# A minibinder for a cyclophilin TM1367-like protein

The target is the cyclophilin TM1367-like domain-containing protein from Candidatus Verstraetearchaeota.

Target sequence: MPSSKESEIPILIEFESAKAEGVLSRILSPRTVESIVGALPFTSRTFLWKEEIYFETPVSAGPEKPRSTVTPGTLAYWPPSRAFCVFFGDSQPYSPVNVVGKLVSPLEAVRRVKRGEWVTVRMKC

Starting binder: QEEDEAAIRRLLRRLRRRNPGAYRALRDSFLRGVEEGADPPDLVFEAFASLYNNLGSIDSDLFRRAQRDAEGYAAFFRRVFEAQ

The two are predicted to dock like this:
């Protein structure tokens, strides 16, 4: 039976104050993305830093093609705190991140998110 | 907690030995943030991120635990830096 592994994996990022759609891309950081997909769904609590929402994941991954520059809408993983990161403005990561995907929803959808909200990330089936 | 604070002291001593300028920059930036009313989670995030940038690695479990009690660890960093 043929087995197919989508290079792009649609996800939902559901905050208390907002819901956003995104896509993970195996091409960007294959090992990190595989680990994240294997951990879905997970629930965490948000932190904010500048125009970045971030929250712990159950994923333990090292640097993978780390990038110091990102664009608004980038989804990333940051190894030092095992964090899933959502960039929603012009802010750049404090240190290099593994880029794992992008938001599909408009950036405005996540601007209202506050620190300390519950967030669930899950596959969009 | 007491074990985590000891670990952070060791990281700060290592930074101070390896790069005294980076240590002073971290200390000064942290204390300026306190004076300007920065949120404890931001202070803790930036302190650990600076340690990671300068030392090349960090204990992720330690970082996560500190972020979960950011008020306590911001106060701890403040005490350490003010004792200089």

All structures and binding outcomes here come from computed predictions of the interface, and none has been tested by experiment.

## Helices 3 and 4 beside target W49 and E56

The first candidate carries the binder substitutions E46D and R68G, and predicted affinity decreases. In the starting design, E46 hydrogen-bonds to target W49 and lies against W49 and Y94, while R68 forms a salt bridge with target E56. Aspartate has less reach and glycine has no side chain, so either could be responsible, but the candidate has no dependable pose to inspect. The starting design remains the parent.

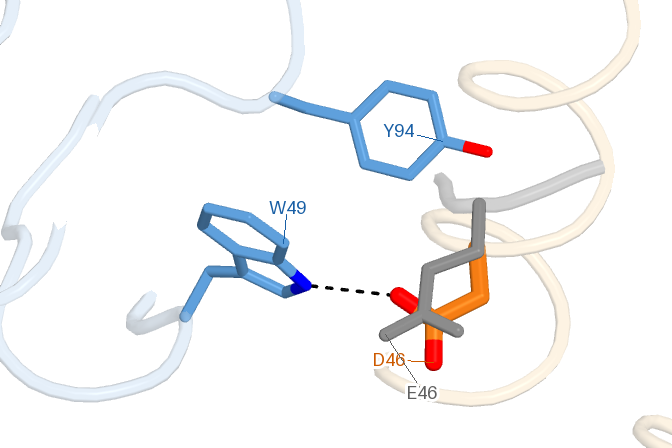
E46D beside target W49 and Y94, with the old side chain gray, the new one orange and target residues blue. Dashes in these pictures mark polar contacts in a single prediction; the text goes by what most predictions agree on, which may be fewer bonds.

With R68L alone, predicted affinity increases sharply. Position 68 exchanges its salt bridge for nonpolar contact with target F47, and the binder shifts. Binder R64 also reaches F47, F63 moves from target W78 to Y54, and N53 gains a hydrogen bond to target S95. Binder D39 loses its salt bridge to target R115, and S60 its bond to the target P80 backbone. The benefit may come from this whole rearrangement as much as from leucine itself. This candidate becomes the parent.

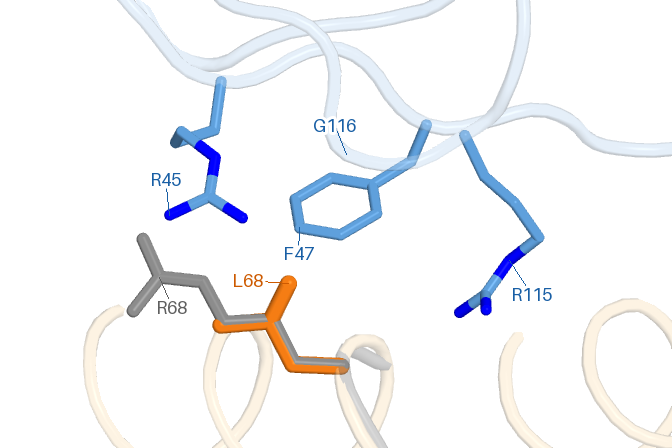
R68L near target R45, F47, R115 and G116, with the old binder laid onto the new pose.

## Helix 3 and the target's aromatic patch

Combining P41Q with S50A gives a candidate predicted to bind much more weakly. The parent's P41 rests against target R115, while S50 only grazes target Y94. The new contacts cannot be placed reliably, and the two effects cannot be separated.

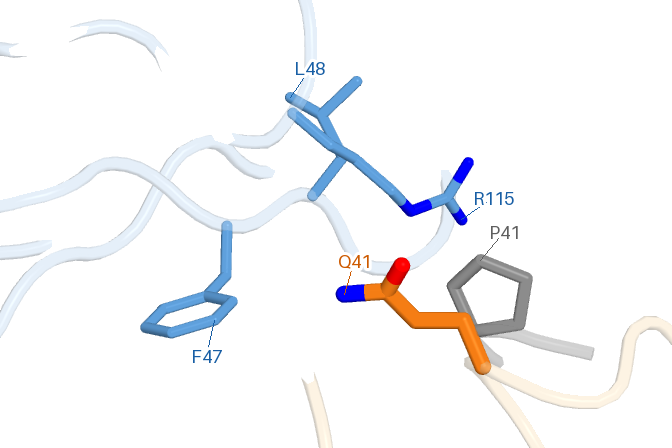
P41Q beside target F47, L48 and R115.

The next candidate pairs D42Y with A49I, and predicted affinity decreases steeply. In the parent, D42 touches target W49, and A49 sits against target W78 and Y94. Both replacements are bulkier and may crowd these rings, although no trustworthy pose is available to confirm it.

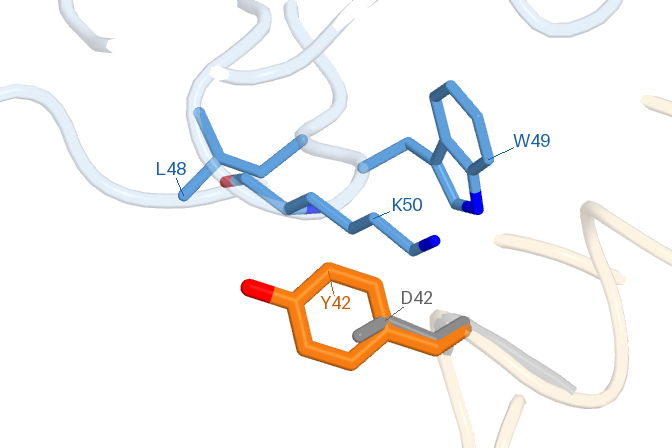
D42Y near target L48, W49 and K50, with the candidate laid onto the parent's pose.

P41Y on its own brings a large decrease in predicted affinity. The compact proline next to target R115 becomes a large aromatic residue, and the binder's placement becomes uncertain. Proline may matter for its size or for shaping the beginning of helix 3, which would also fit the glutamine result.

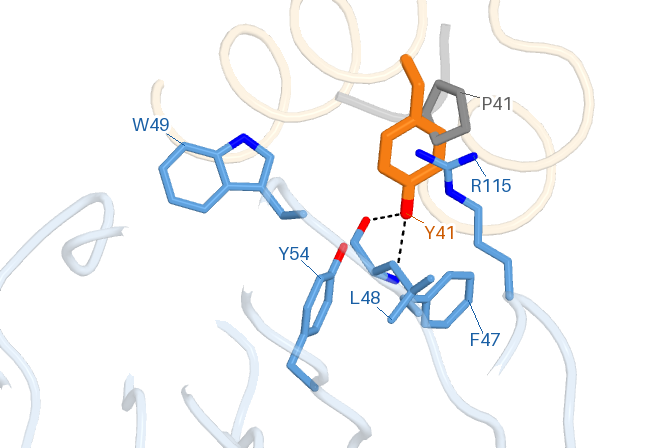
P41Y among target F47, L48, W49, Y54 and R115.

With F45L and Q67L together, the binder is predicted to bind far more weakly. The parent's F45 nestles among target W49, Y54, W78 and Y94, while Q67 touches target F47 and hydrogen-bonds to target Y54 and R115. No clear pose emerges. Leucine plausibly fills the aromatic cluster less well than a phenyl ring, but this pair does not isolate that effect.

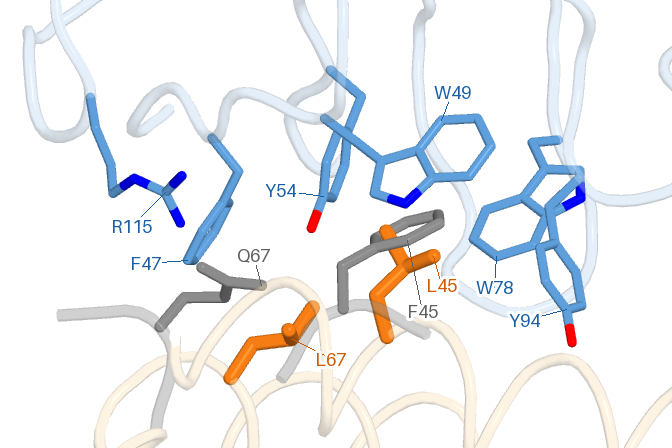
F45L and Q67L with target F47, W49, Y54, W78, Y94 and R115.

When F45L is paired with F63Y, predicted affinity again decreases greatly. Binder F63 lies against target Y54 in the parent, and tyrosine adds a hydroxyl that would need room and a polar partner. The new arrangement is unresolved, though suspicion falls on the recurring F45L.

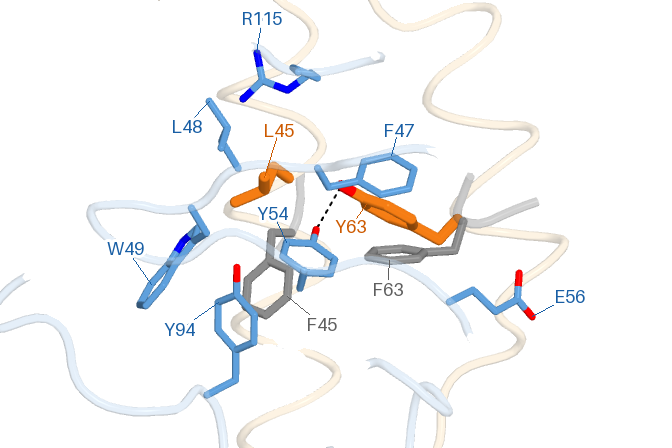
F45L and F63Y with target F47, W49, Y54, E56 and Y94.

A candidate bearing F45R and L68R is predicted to bind much more weakly. In a shifted pose, binder R45 forms a salt bridge with target E52 and still touches Y54 and W78, but leaves W49 and Y94. Binder R68 gives up target F47 to rejoin E56. The new charge pairs apparently do not repay the lost aromatic contact, although reversing the helpful R68L may also contribute.

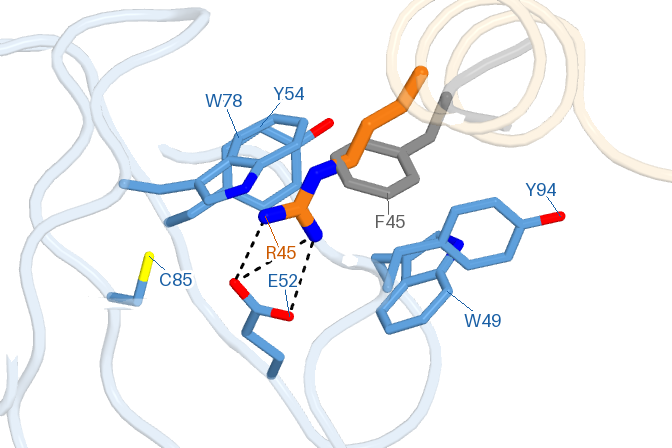
F45R among target W49, E52, Y54, W78 and Y94.

Joining F45R to Q67A also decreases predicted affinity markedly. Alanine cannot make glutamine's side-chain hydrogen bonds to target Y54 and R115, and arginine puts a charge where a ring sat among aromatic residues. The modelled complex is too uncertain to show which matters more.

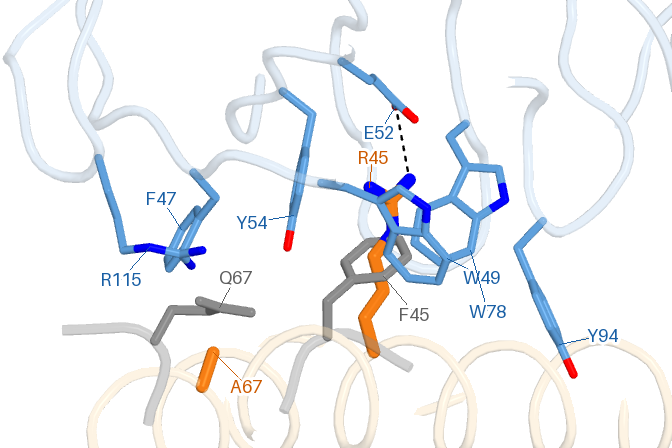
F45R and Q67A with target F47, W49, E52, Y54, W78, Y94 and R115.

## The target loops at S95 and R115

With the single substitution N53R, predicted affinity decreases. The parent's asparagine hydrogen-bonds to target S95, whereas arginine lies against target Y94 instead. The backbone of binder Q67 also loses its bond to target R115. A short amide seems better matched to this loop than a long cation.

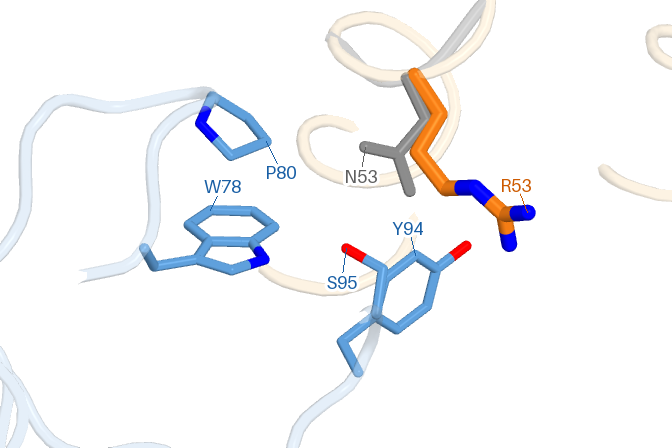
N53R near target W78, P80, Y94 and S95.

The A70D candidate is predicted to bind far more weakly. Binder A70, in helix 5, only brushes target R115, and aspartate forms a salt bridge with it, so the contacts do not explain the loss. One possibility is that stripping water from the carboxylate costs more than the pairing returns. The parent still carries only R68L.

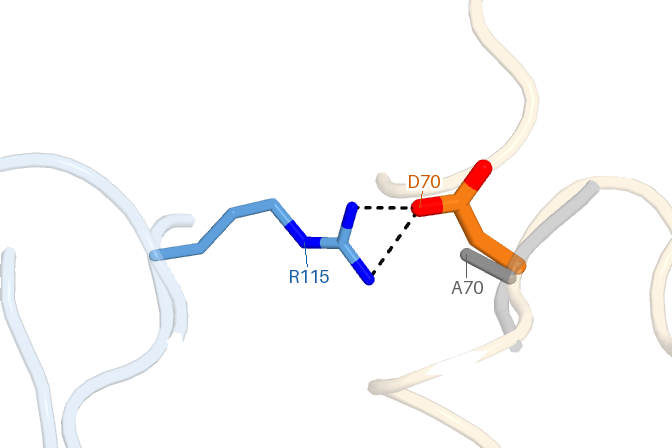
A70D beside target R115.

## Helix 4 across target F47 and E56

R64Q and Q67L come together in the next candidate, and predicted affinity increases. Position 64 leaves target F47 to lie against E56 and hydrogen-bond to the target S81 backbone. Binder L67 gives up glutamine's hydrogen bonds and presents a nonpolar surface to target F47 and Y54. Elsewhere, binder D39 and D42 gain salt bridges to target R115 and I58 meets target P80, while N53 loses its bond to target S95 and F63 leaves target Y54.

Both new side chains appear suited to their neighbours, but neither can be credited alone. Q67L is tolerated here, which points further toward F45L as the earlier liability. Both substitutions pass into the parent.

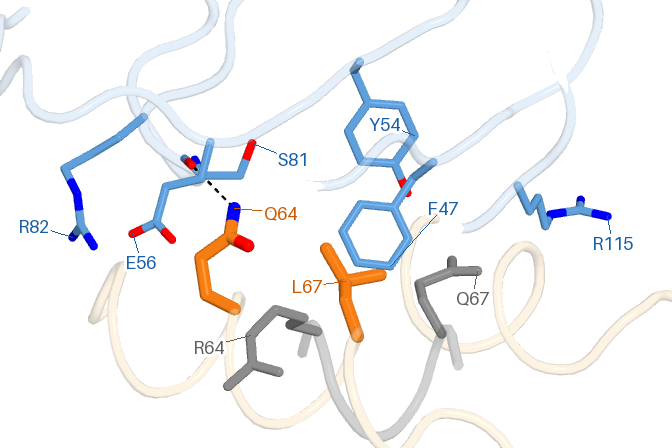
Q67L and R64Q with target F47, Y54, E56, S81, R82 and R115.

Adding L68R and G72S yields a candidate predicted to bind more tightly. By now binder L68 only skims target R45 and F47, and arginine restores the salt bridge to target E56, although binder L67 loses contact with target Y54. Position 72 has no lasting target contact as either glycine or serine, but an indirect effect is possible. The preference at 68 seems to depend on context: with binder R64 gone, an arginine here may have E56 more to itself. This candidate becomes the parent.

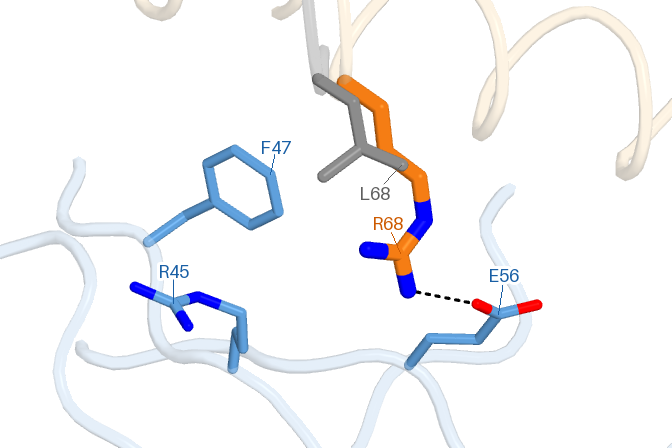
L68R near target R45, F47 and E56.

## Around target P80, R82 and R115

With Y52Q and L67A, predicted affinity decreases sharply. Position 52 still touches target P80, and position 67 still touches target F47. Binder I58 loses contact with P80, while S50 gains a backbone hydrogen bond to target Y94. The smaller side chains probably cover less of the proline and phenyl rings, even though their partners are unchanged.

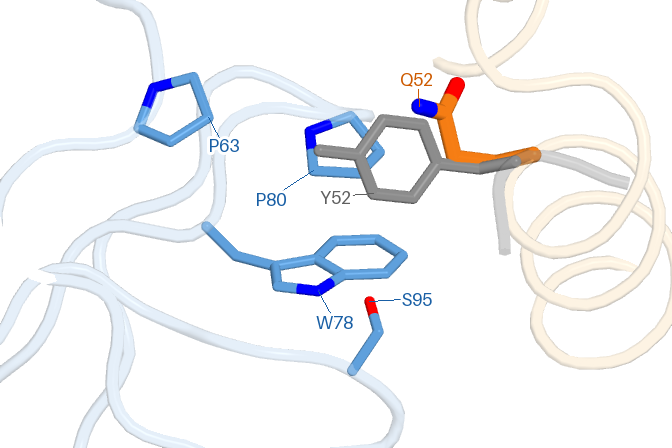
Y52Q beside target P63, W78, P80 and S95.

The loop substitution D39W gives a binder predicted to bind more weakly. Tryptophan lies against target F47 and R115, and binder P41 also reaches F47, but aspartate's salt bridge to R115 is gone. Charge pairing appears more valuable here than added nonpolar surface.

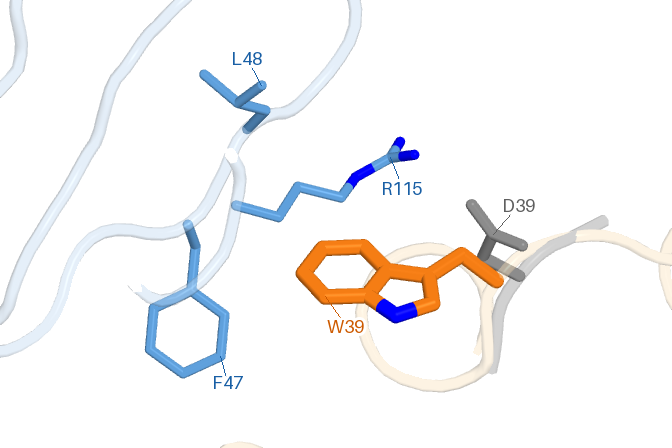
D39W near target F47, L48 and R115.

For S60K with D61N, predicted affinity decreases greatly. The parent's S60 hydrogen-bonds to the backbone of target P79 and P80. Lysine keeps the P79 bond, merely touches P80 and brings a positive charge near target R82. Meanwhile, binder D61's salt bridge to R82 becomes a hydrogen bond from neutral asparagine. Together, the substitutions likely turn local attraction into repulsion.

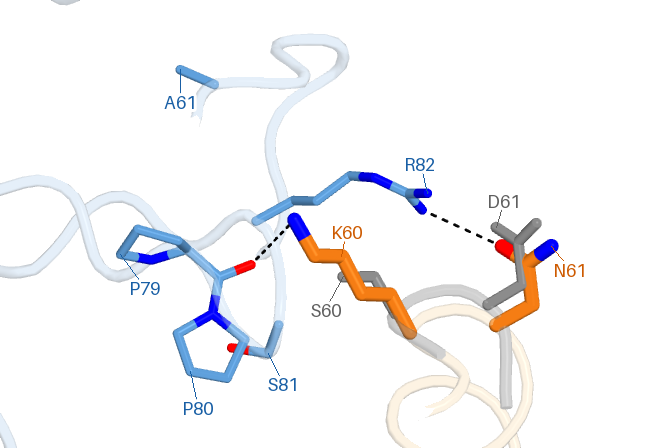
S60K and D61N with target P79, P80, S81 and R82.

A candidate combining Y52F and R68M is predicted to bind more weakly. Binder F52 keeps contact with target P80 and adds W78 and S81, while M68 trades the target E56 salt bridge for contact with F47 and G116. The binder shifts, bringing S60 to target E56, F63 to target Y54 and Q64 to target F47. These gains may be outweighed by the losses, which include the salt bridges from D39 and D42 to target R115 and the contact of I58 with target P80.

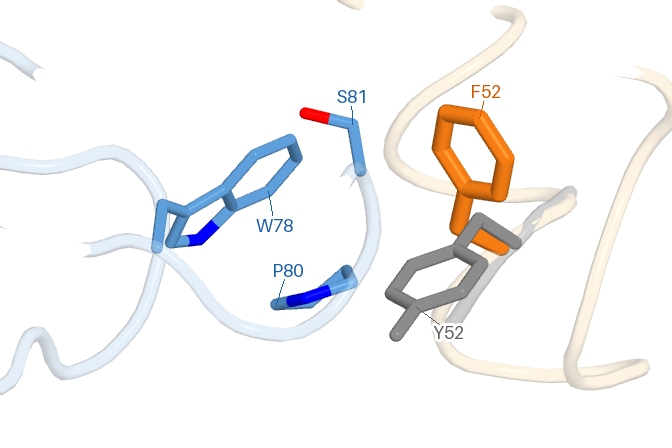
Y52F near target W78, P80 and S81, with the old binder laid onto the new pose.

## The whole interface

The best design is the parent produced by L68R and G72S. It differs from the start by R64Q, Q67L and G72S, with position 68 back at arginine. Its interface is modelled with confidence, and it is predicted to bind far more tightly than the starting binder.

Final binder: QEEDEAAIRRLLRRLRRRNPGAYRALRDSFLRGVEEGADPPDLVFEAFASLYNNLGSIDSDLFQRALRDAESYAAFFRRVFEAQ

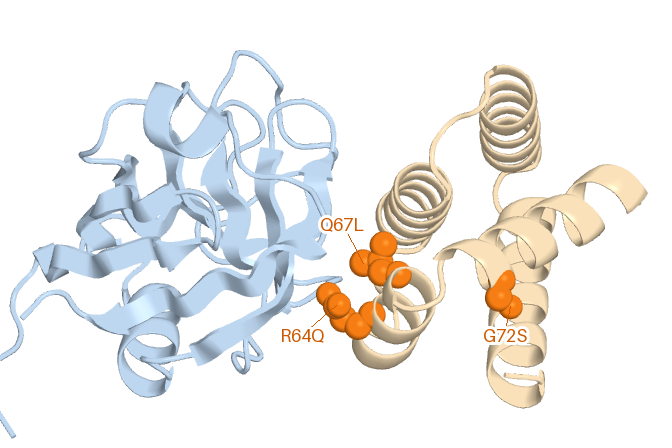
The final complex, with the target pale blue, the binder pale orange and the side chains that differ from the start as orange spheres.

On binder helix 3, the predictions favor phenylalanine at 45 among target W49, Y54, W78 and Y94, supported by glutamate at 46 and a small alanine at 49. They also favor proline at 41, a short amide at 53 for target S95, and Y52, I58 and F63 gathered around target P80.

On helix 4, they favor a small hydrogen-bonding residue at 60, glutamine at 64 for the target S81 backbone, and leucine at 67 against target F47. Complementary charges complete the interface: binder D39 and D42 with target R115, D61 with target R82 and, in this setting, R68 with target E56. Many of these preferences rest on paired substitutions or modelled contacts alone.

The predictions argue against replacing binder F45, adding bulk at 41, 42 or 49, shrinking 52 and 67 together, or placing a positive charge beside target R82. Nor do they reward every added contact, since both the salt bridge from D70 and the broad ring of W39 come with lower predicted affinity.